Designing a minibinder against a thioesterase

The target is a thioesterase family protein from Alphaproteobacteria: MNPIIRFVITLVSASLASRVGVDDVTRTRMRVLPNDLDLNLHMTNARYLAIFDIAGMEFMIRAGLGRLMVGRGLRPLIGGRMIRHRFGVRPFERFTVSTRVLCWDDKWFYLDQRMETGRGVAAVVLTKGLVRDAGRAQTVRPDELLRSIGAAREAPSITPEIARWLAAEQMLRVQDDC

The starting binder has 65 residues: MEKVFESDNVVLYKDDDGWEITVYSDDGRDTYSFYIYEGGDDDYDYTAENMASVARFLYDEYFDR

Modelled complex:
């Protein structure tokens, strides 16, 4: 009934599950609950994003980042997201959120998350996120973070869809006389 | 979120944490929502004018045929 229950179940389950590498895909099983839907039986964007965040927590814990966040005061920060809706979910429908890291640059990780149902993929989210060291008031470089959890490797190439998203954000750069 | 702008199949919202751009097709069947959060230690100029330009660009990229 309560999103907190879903969060706690996922936290416990992820803590007991096997570790994953940065190239792995985690699959977080969930079910549509009545409180996930509004009075018109629709799931809002905010609820989709909250569900995807819970699934992202499983990936981070299983990748070994959870221990660093507790032990070193590292915090994830989301810089942007894109959600595409394919079709609406139904009450009590079972679904799985797949989570994977697509690539990273010298600041950001780029994640692909998908809400998979028996009827196909209901929604897709691309997420741009970084890790911040609150104690040093600075951003942790992705290559440094991966090295510290024993997962260092060459970054994959940025996908065309991410490149399109980043091109849009370039329009915000401070070099205009606005 | 507070609606800042709506025109030509583009809606722009703002709250304390960031911005939401929603673009949709003429028939409403295809909808993309983009969230841009301030605080990522970037040099971005988060004005409504710039965000409206981003929103128009995204509409054109996803629906320009």
């Amino acid at each position: 009934m309560n999103p907190i229950i879903r969060f706690v179940i996922t936290l416990v389950s992820a803590s007991l599950a096997s570790r994953v590498g940065v190239d792995d895909v985690t699959r977080t099983r969930m079910r549509v609950l009545p409180n996930d839907l509004d009075l018109n039986l629709h799931m809002t964007n905010a609820r989709y994003l909250a569900i995807f965040d819970i699934a992202g927590m499983e990936f981070m814990i299983r990748a070994g980042l959870g221990r660093l966040m507790v032990g070193r005061g590292l915090r994830p920060l989301i810089g942007g997201r894109m959600i595409r809706h394919r079709f609406g979910v139904r009450p009590f429908e079972r679904f799985t959120v797949s989570t994977r890291v697509l690539c990273w640059d010298d600041k950001w990780f780029y994640l692909d998350q998908r809400m998979e149902t028996g009827r196909g993929v209901a929604a897709v989210v691309l997420t741009k996120g970084l890790v911040r060291d609150a104690g040093r008031a600075q951003t942790v470089r992705p290559d440094e973070l991966l090295r510290s959890i024993g997962a260092a490797r060459e970054a994959p190439s940025i996908t065309p869809e991410i490149a399109r998203w980043l091109a849009a954000e370039q329009m915000l750069r401070v070099q205009d006389d606005c | 979120m507070e609606k800042v702008f709506e025109s030509d199949n583009v809606v722009l919202y703002k709250d304390d944490d960031g911005w939401e751009i929603t673009v949709y097709s003429d028939d409403g069947r295809d909808t993309y929502s983009f969230y841009i959060y301030e605080g990522g230690d970037d040099d971005y100029d988060y004005t409504a004018e710039n965000m409206a330009s981003v929103a128009r660009f995204l509409y054109d990229e996803y629906f320009d045929r």

All complexes described here are models, so their contacts and binding outcomes are predictions, not measurements.

The binder's fourth strand pairs with the target strand around G79 to I83, near target N45 and L49. The following binder loop reaches target K107 and L172 to V174, while the binder's helix rests on the target helix spanning R164 to L172. Mutations are always in the binder, and each mutant is compared with the reference, the best design so far.

1. What happens with Y32D and Y35Q in the fourth strand and N50P in the helix? Result: Predicted binding is far weaker, and the mutant has no reliable placement. In the reference, Y32 lies against target R84, and Y35 touches target L49 and R81 and hydrogen-bonds to N45. Losing these rings could loosen the strand, while proline could distort the helix.

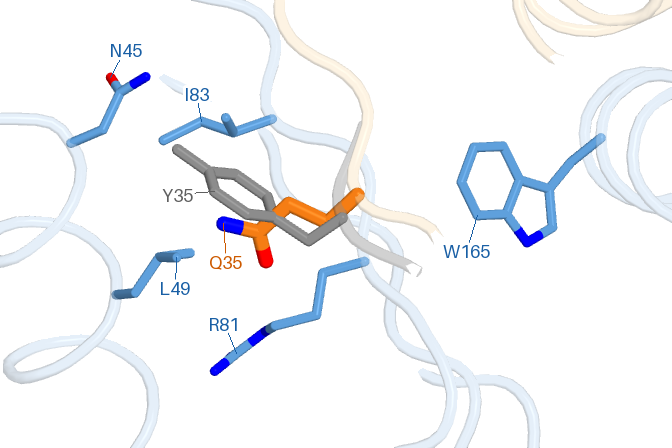
Y35Q on the reference pose near target N45, L49 and R81, with the old side chain gray, the new one orange and target residues blue. Each close-up shows one of several predicted models, with close polar atoms joined by dashes; only those that persist from model to model count as bonds in the text.

2. How do E20R in the third strand and T31L in the fourth fare? Result: The mutant is predicted to bind better and becomes the reference. R20, like the glutamate before it, only grazes target N45. T31 had little contact, but L31 forms a backbone hydrogen bond with target H85, and binder D30 now engages target N45 and H85. Longer strand pairing may explain the gain.

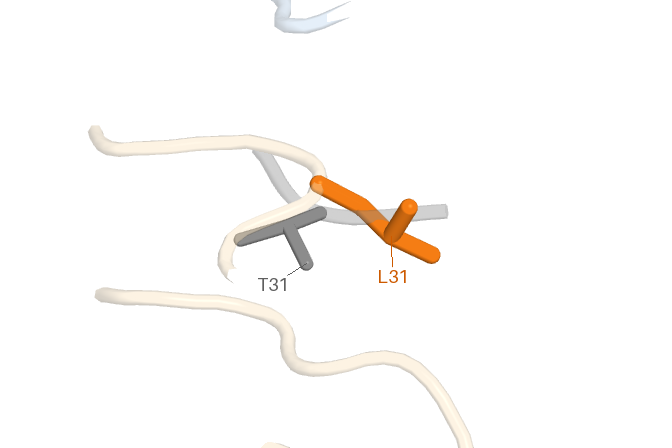
T31L, with no target residue close enough to be drawn.

3. What about R20L, with Y44E in the loop and M51N in the helix? Result: The mutant underperforms badly in silico, and its position is uncertain. R20 had little contact to lose, but Y44 lay against target E169, L172 and R173, and M51 against L172. Polar replacements probably cover that leucine poorly, and E44 could repel target E169.

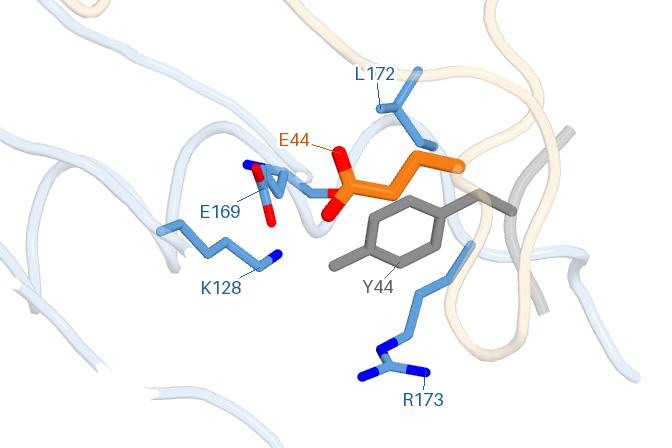
Y44E on the reference pose, near target E169, L172 and R173.

4. How does the binder respond to the loop mutations D30V and D45P? Result: They are predicted to destabilize the complex greatly. V30 still touches target H85 but cannot keep the aspartate's hydrogen bond to target N45. Binder P45 loses the backbone bond to target L172, plausibly because proline has no amide hydrogen to donate.

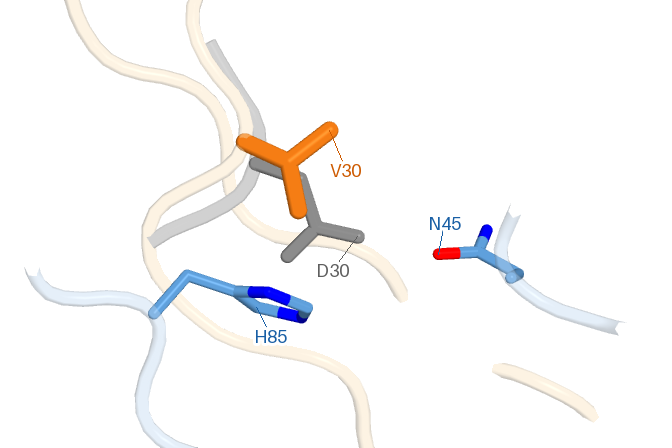
D30V beside target N45 and H85.

5. What follows from Y37R in the fourth strand, M51S in the helix and R65M at the tail? Result: The modelled interaction gets much weaker. Y37 covered target I78 through R81, where glycines leave room for a flat ring. R37 keeps the backbone bond to G79 but rests only on target L77 and G79. Small S51 scarcely reaches target L172, and position 65 makes no lasting contact either way. Reduced packing is a likely cause.

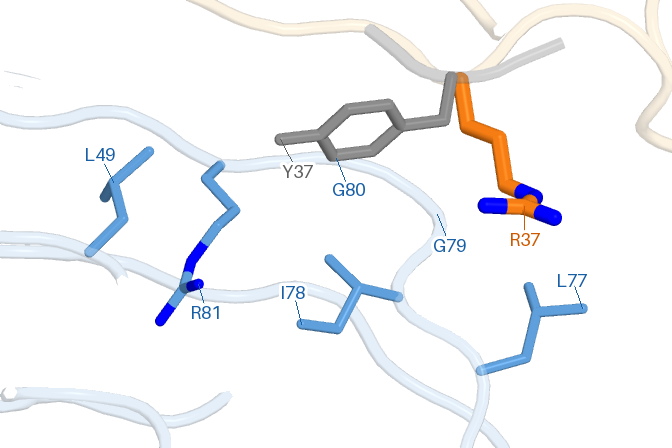
Y37R beside target L77 to R81.

6. Where do Y32L in the strand and V54R in the helix lead? Result: The mutant is predicted to bind far worse. L32 retains target R84 and adds M82. V54 sat against target A168, M171 and L172; R54 hydrogen-bonds to the A168 backbone but loses M171. A long, charged side chain probably fits this nonpolar patch badly.

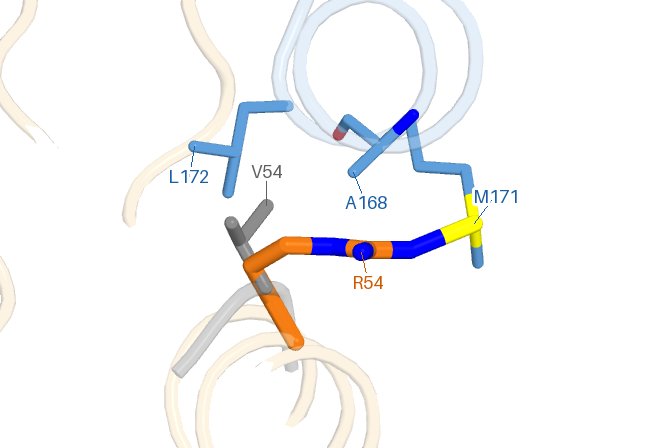
V54R near target A168, M171 and L172, with the old binder laid onto the new pose.

7. What do Y32E and Y37I do to the fourth strand? Result: Predicted binding is weaker. E32 forms salt bridges with target R84 and R86. I37, however, gives up the tyrosine's backbone bond to target G79 and moves over to target L49, R81 and I83. The strand seems to slip, which the new charge pairing apparently cannot offset.

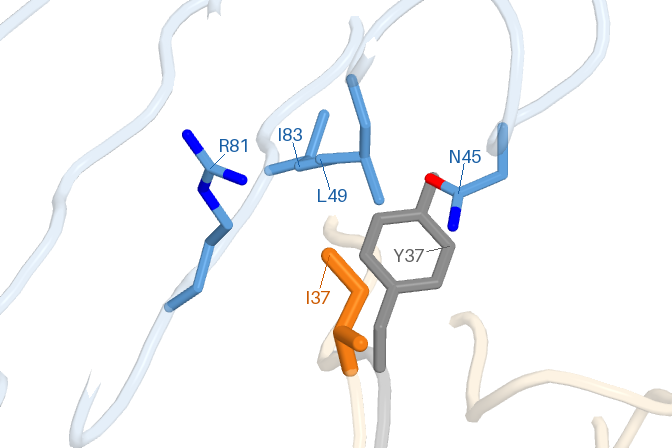
Y37I near target L49, R81 and I83, with the old binder laid onto the new pose.

8. How do I36W, D43E and V54E, spanning strand, loop and helix, turn out? Result: The mutant falls far behind in silico, with no dependable pose. I36 only brushed target G79, G80 and L172, yet tryptophan may be too large there. E43 could disturb the aspartate's links to target R173 and V174, and E54 puts charge where valine met a nonpolar patch.

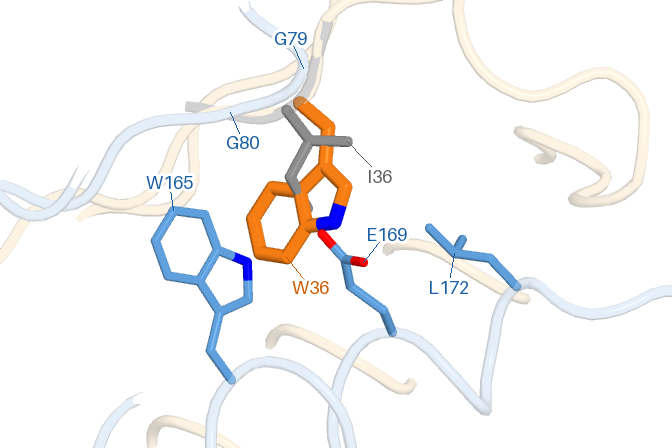
I36W on the reference pose, near target G79, G80 and L172.

9. What if Y32L is paired with its strand neighbor F34L? Result: The pair is predicted to stabilize the complex, and this mutant becomes the reference. L32 again adds target M82 to its contact with R84. L34 keeps the phenylalanine's contact with M82 and also reaches target W165, while binder I36 settles against target L172. The leucines seem to suit this hydrophobic surface, which points to V54R as the problem in mutant 6.

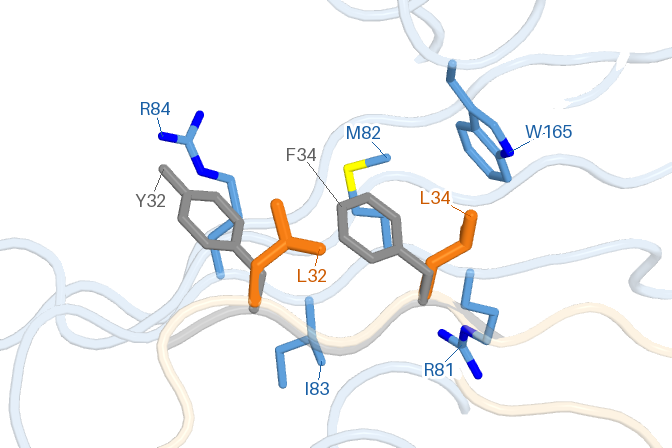
Y32L and F34L beside target M82, R84 and W165.

10. What comes of the conservative loop mutations D30E and Y44F? Result: The modelled interaction gets much weaker. E30 preserves the contacts with target N45 and H85. F44 keeps the tyrosine's packing but lacks its hydrogen bond to target E169, and binder S33 loses its bond to target N45. These small differences do not readily explain so large a drop.

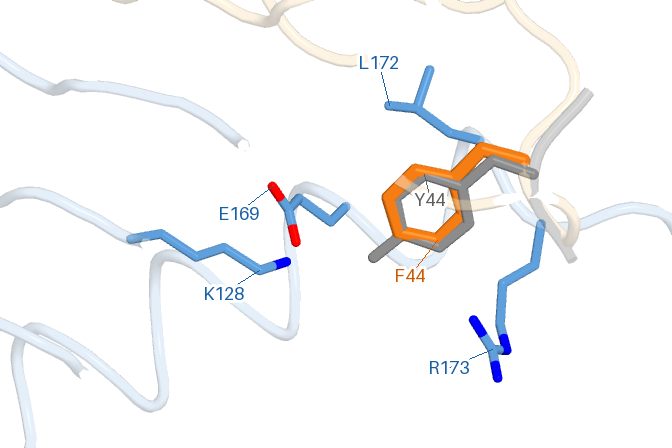
Y44F among target K128, E169, L172 and R173.

11. How does the loop take G39I and D42N? Result: The mutant is predicted to bind worse. Unlike the glycine, I39 reaches target W108, L130 and R132, while N42 loses the aspartate's faint contact with target K107. Binder G40 releases K107, and D41 lets go of target W108 and K128. Replacing a flexible glycine may reshape the loop at its neighbors' expense.

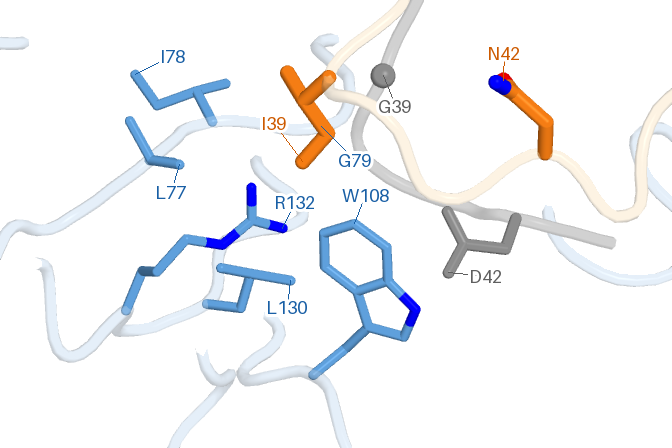
G39I and D42N near target W108, L130 and R132.

12. What is the effect of Y37M, Y44E and, late in the helix, Y62V? Result: Predicted binding is far weaker. M37 retains target I78 and G79 but not G80 or R81. E44 gains a salt bridge with target R173 but leaves E169 and L172, and V62 loses the tyrosine's already marginal contacts. Charge pairing seems a poor substitute for broad aromatic surfaces.

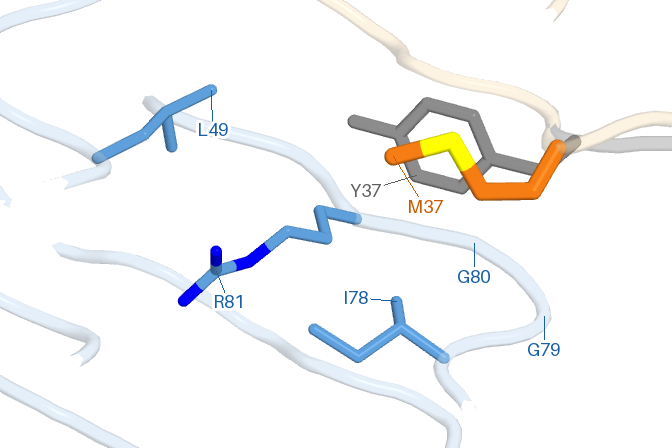
Y37M beside target I78 to R81.

13. What happens with S33L and L34E in mid-strand? Result: They are predicted to destabilize the complex severely. S33 hydrogen-bonded to target N45 and the I83 backbone. E34 now takes that role, abandoning target M82 and W165, while L33 lies on target M82 and R84. The strand appears to shift by one residue, perhaps because its polar and nonpolar positions have been swapped.

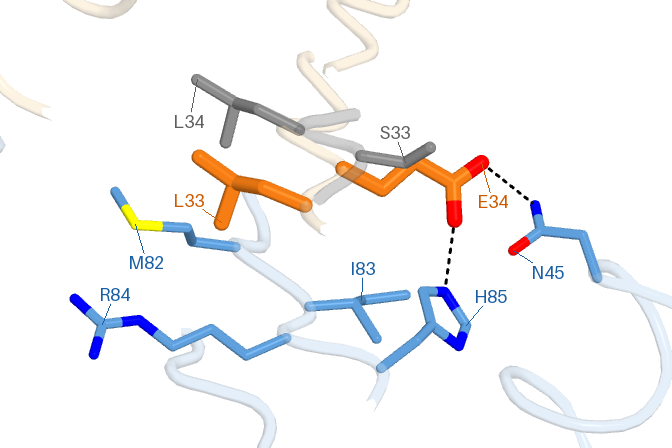
S33L and L34E near target N45 and M82 to H85, with the old binder laid onto the new pose.

14. How does Y44F fare alongside M51F and the third-strand mutation T22D? Result: Predicted binding is about the same, so the reference stays. Position 22 remains out of contact, and F51 covers target L172 as methionine did. F44 again keeps its packing without the bond to target E169. The hydroxyl may therefore be dispensable, making D30E a suspect in mutant 10, though the accompanying mutations could be compensating here.

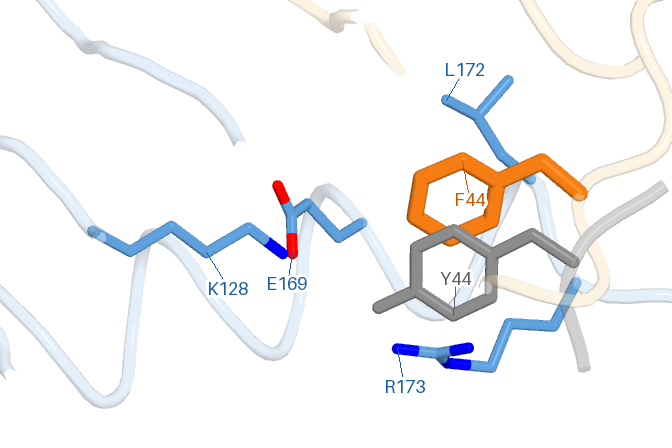
Y44F beside target K128, E169, L172 and R173.

15. What about I36R in the strand with Y46W in the loop? Result: The mutant underperforms by a wide margin in silico. W46 rests more fully on target L172 than tyrosine did, but R36 leaves that leucine and brings positive charge near target K128. Binder D41 also loses its salt bridge to K128. Repulsion and lost hydrophobic contact plausibly outweigh the larger ring.

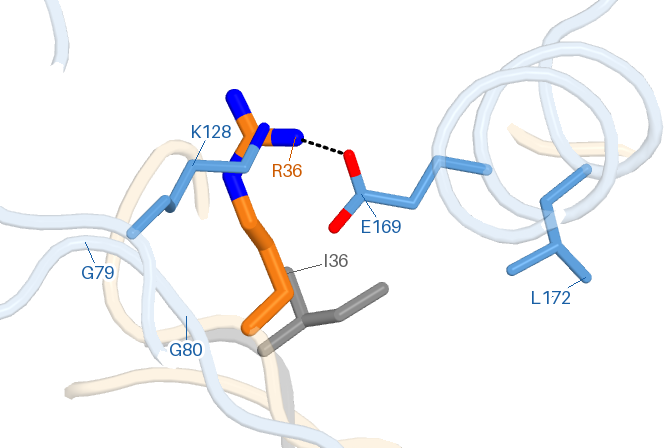
I36R near target K128, E169 and L172.

16. Where do the loop mutations D26N, D41E and D42N lead? Result: The modelled interaction gets stronger, making this the reference. Position 26 stays clear of the target. D41 paired with target K107 and K128 but sat near the like charge of E169. The longer E41 pairs with target R132, bonds to K107 through its backbone and lies against L77, W108, L130 and T139. N42, previously an aspartate with little contact, touches target W108 and hydrogen-bonds to K128 and the G79 backbone. It made no such contacts in mutant 11, so its value probably depends on its neighbors.

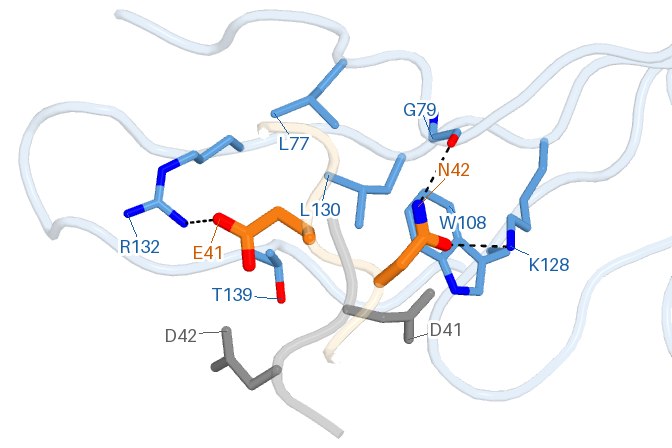
D41E and D42N among target G79, W108, K128, L130 and R132.

17. What do E41K in the loop and F57L in the helix do? Result: The mutant is predicted to bind worse. K41 holds none of the glutamate's contacts, as might be expected of a positive charge near target K107 and R132. The smaller L57 keeps target A168 and M171 but loses A167, which may also contribute.

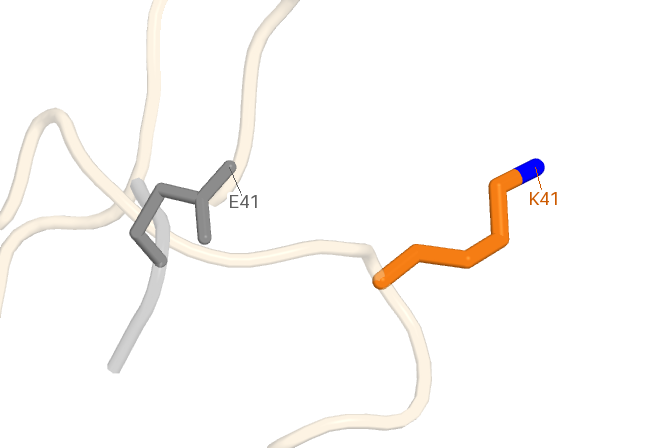
E41K, with the old binder laid onto the new pose and no target residue near enough to draw.

18. How do Y37F, E41R and D43N turn out? Result: Predicted binding is much weaker. F37 reproduces the tyrosine's contacts, and N43 keeps the backbone bond to target V174, though it rests against it less. R41 loses the glutamate's whole network, so charge reversal is the likeliest cause, although it is not tested alone.

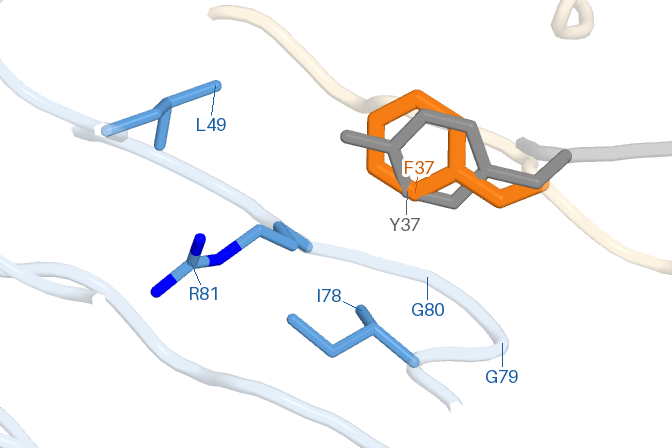
Y37F beside target I78 to R81.

The best design is mutant 16, which carries E20R, D26N, T31L, Y32L, F34L, D41E and D42N and is predicted to bind far better than the starting binder: MEKVFESDNVVLYKDDDGWRITVYSNDGRDLLSLYIYEGGENDYDYTAENMASVARFLYDEYFDR

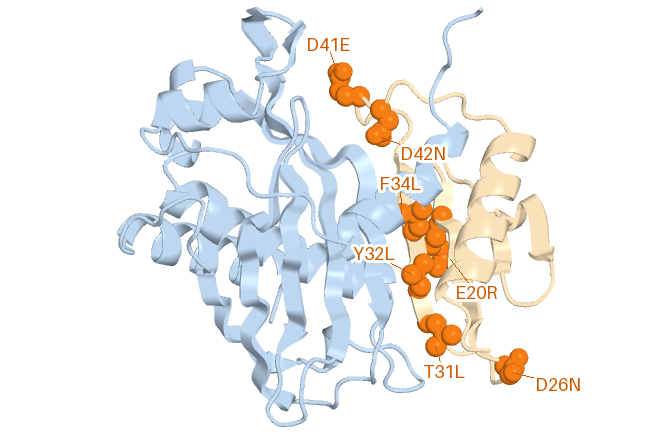
The final complex, with the target pale blue, the binder pale orange and side chains that differ from the start as orange spheres.

The predictions favor a binder strand paired with the target from G79 to H85. On the binder, that means leucines at 32 and 34 over target M82, isoleucine at 36 against target L172, and an aromatic ring at 37 over the target's glycines, with D30, S33 and Y35 hydrogen-bonding to target N45. The loop does best with glutamate at 41 facing target R132, asparagine beside it at 42, a ring at 44 and backbone bonds from 43 and 45. Helix positions 51, 54, 57 and 58 are best kept hydrophobic against target A167, A168, M171 and L172, with binder E61 pairing with target R164.

Although most mutations come in combination, the models argue against positive charge at binder positions 36 and 41, charge at 34 or 54, small polar residues at 51, proline at 45, and loss of the rings at 37 and 44.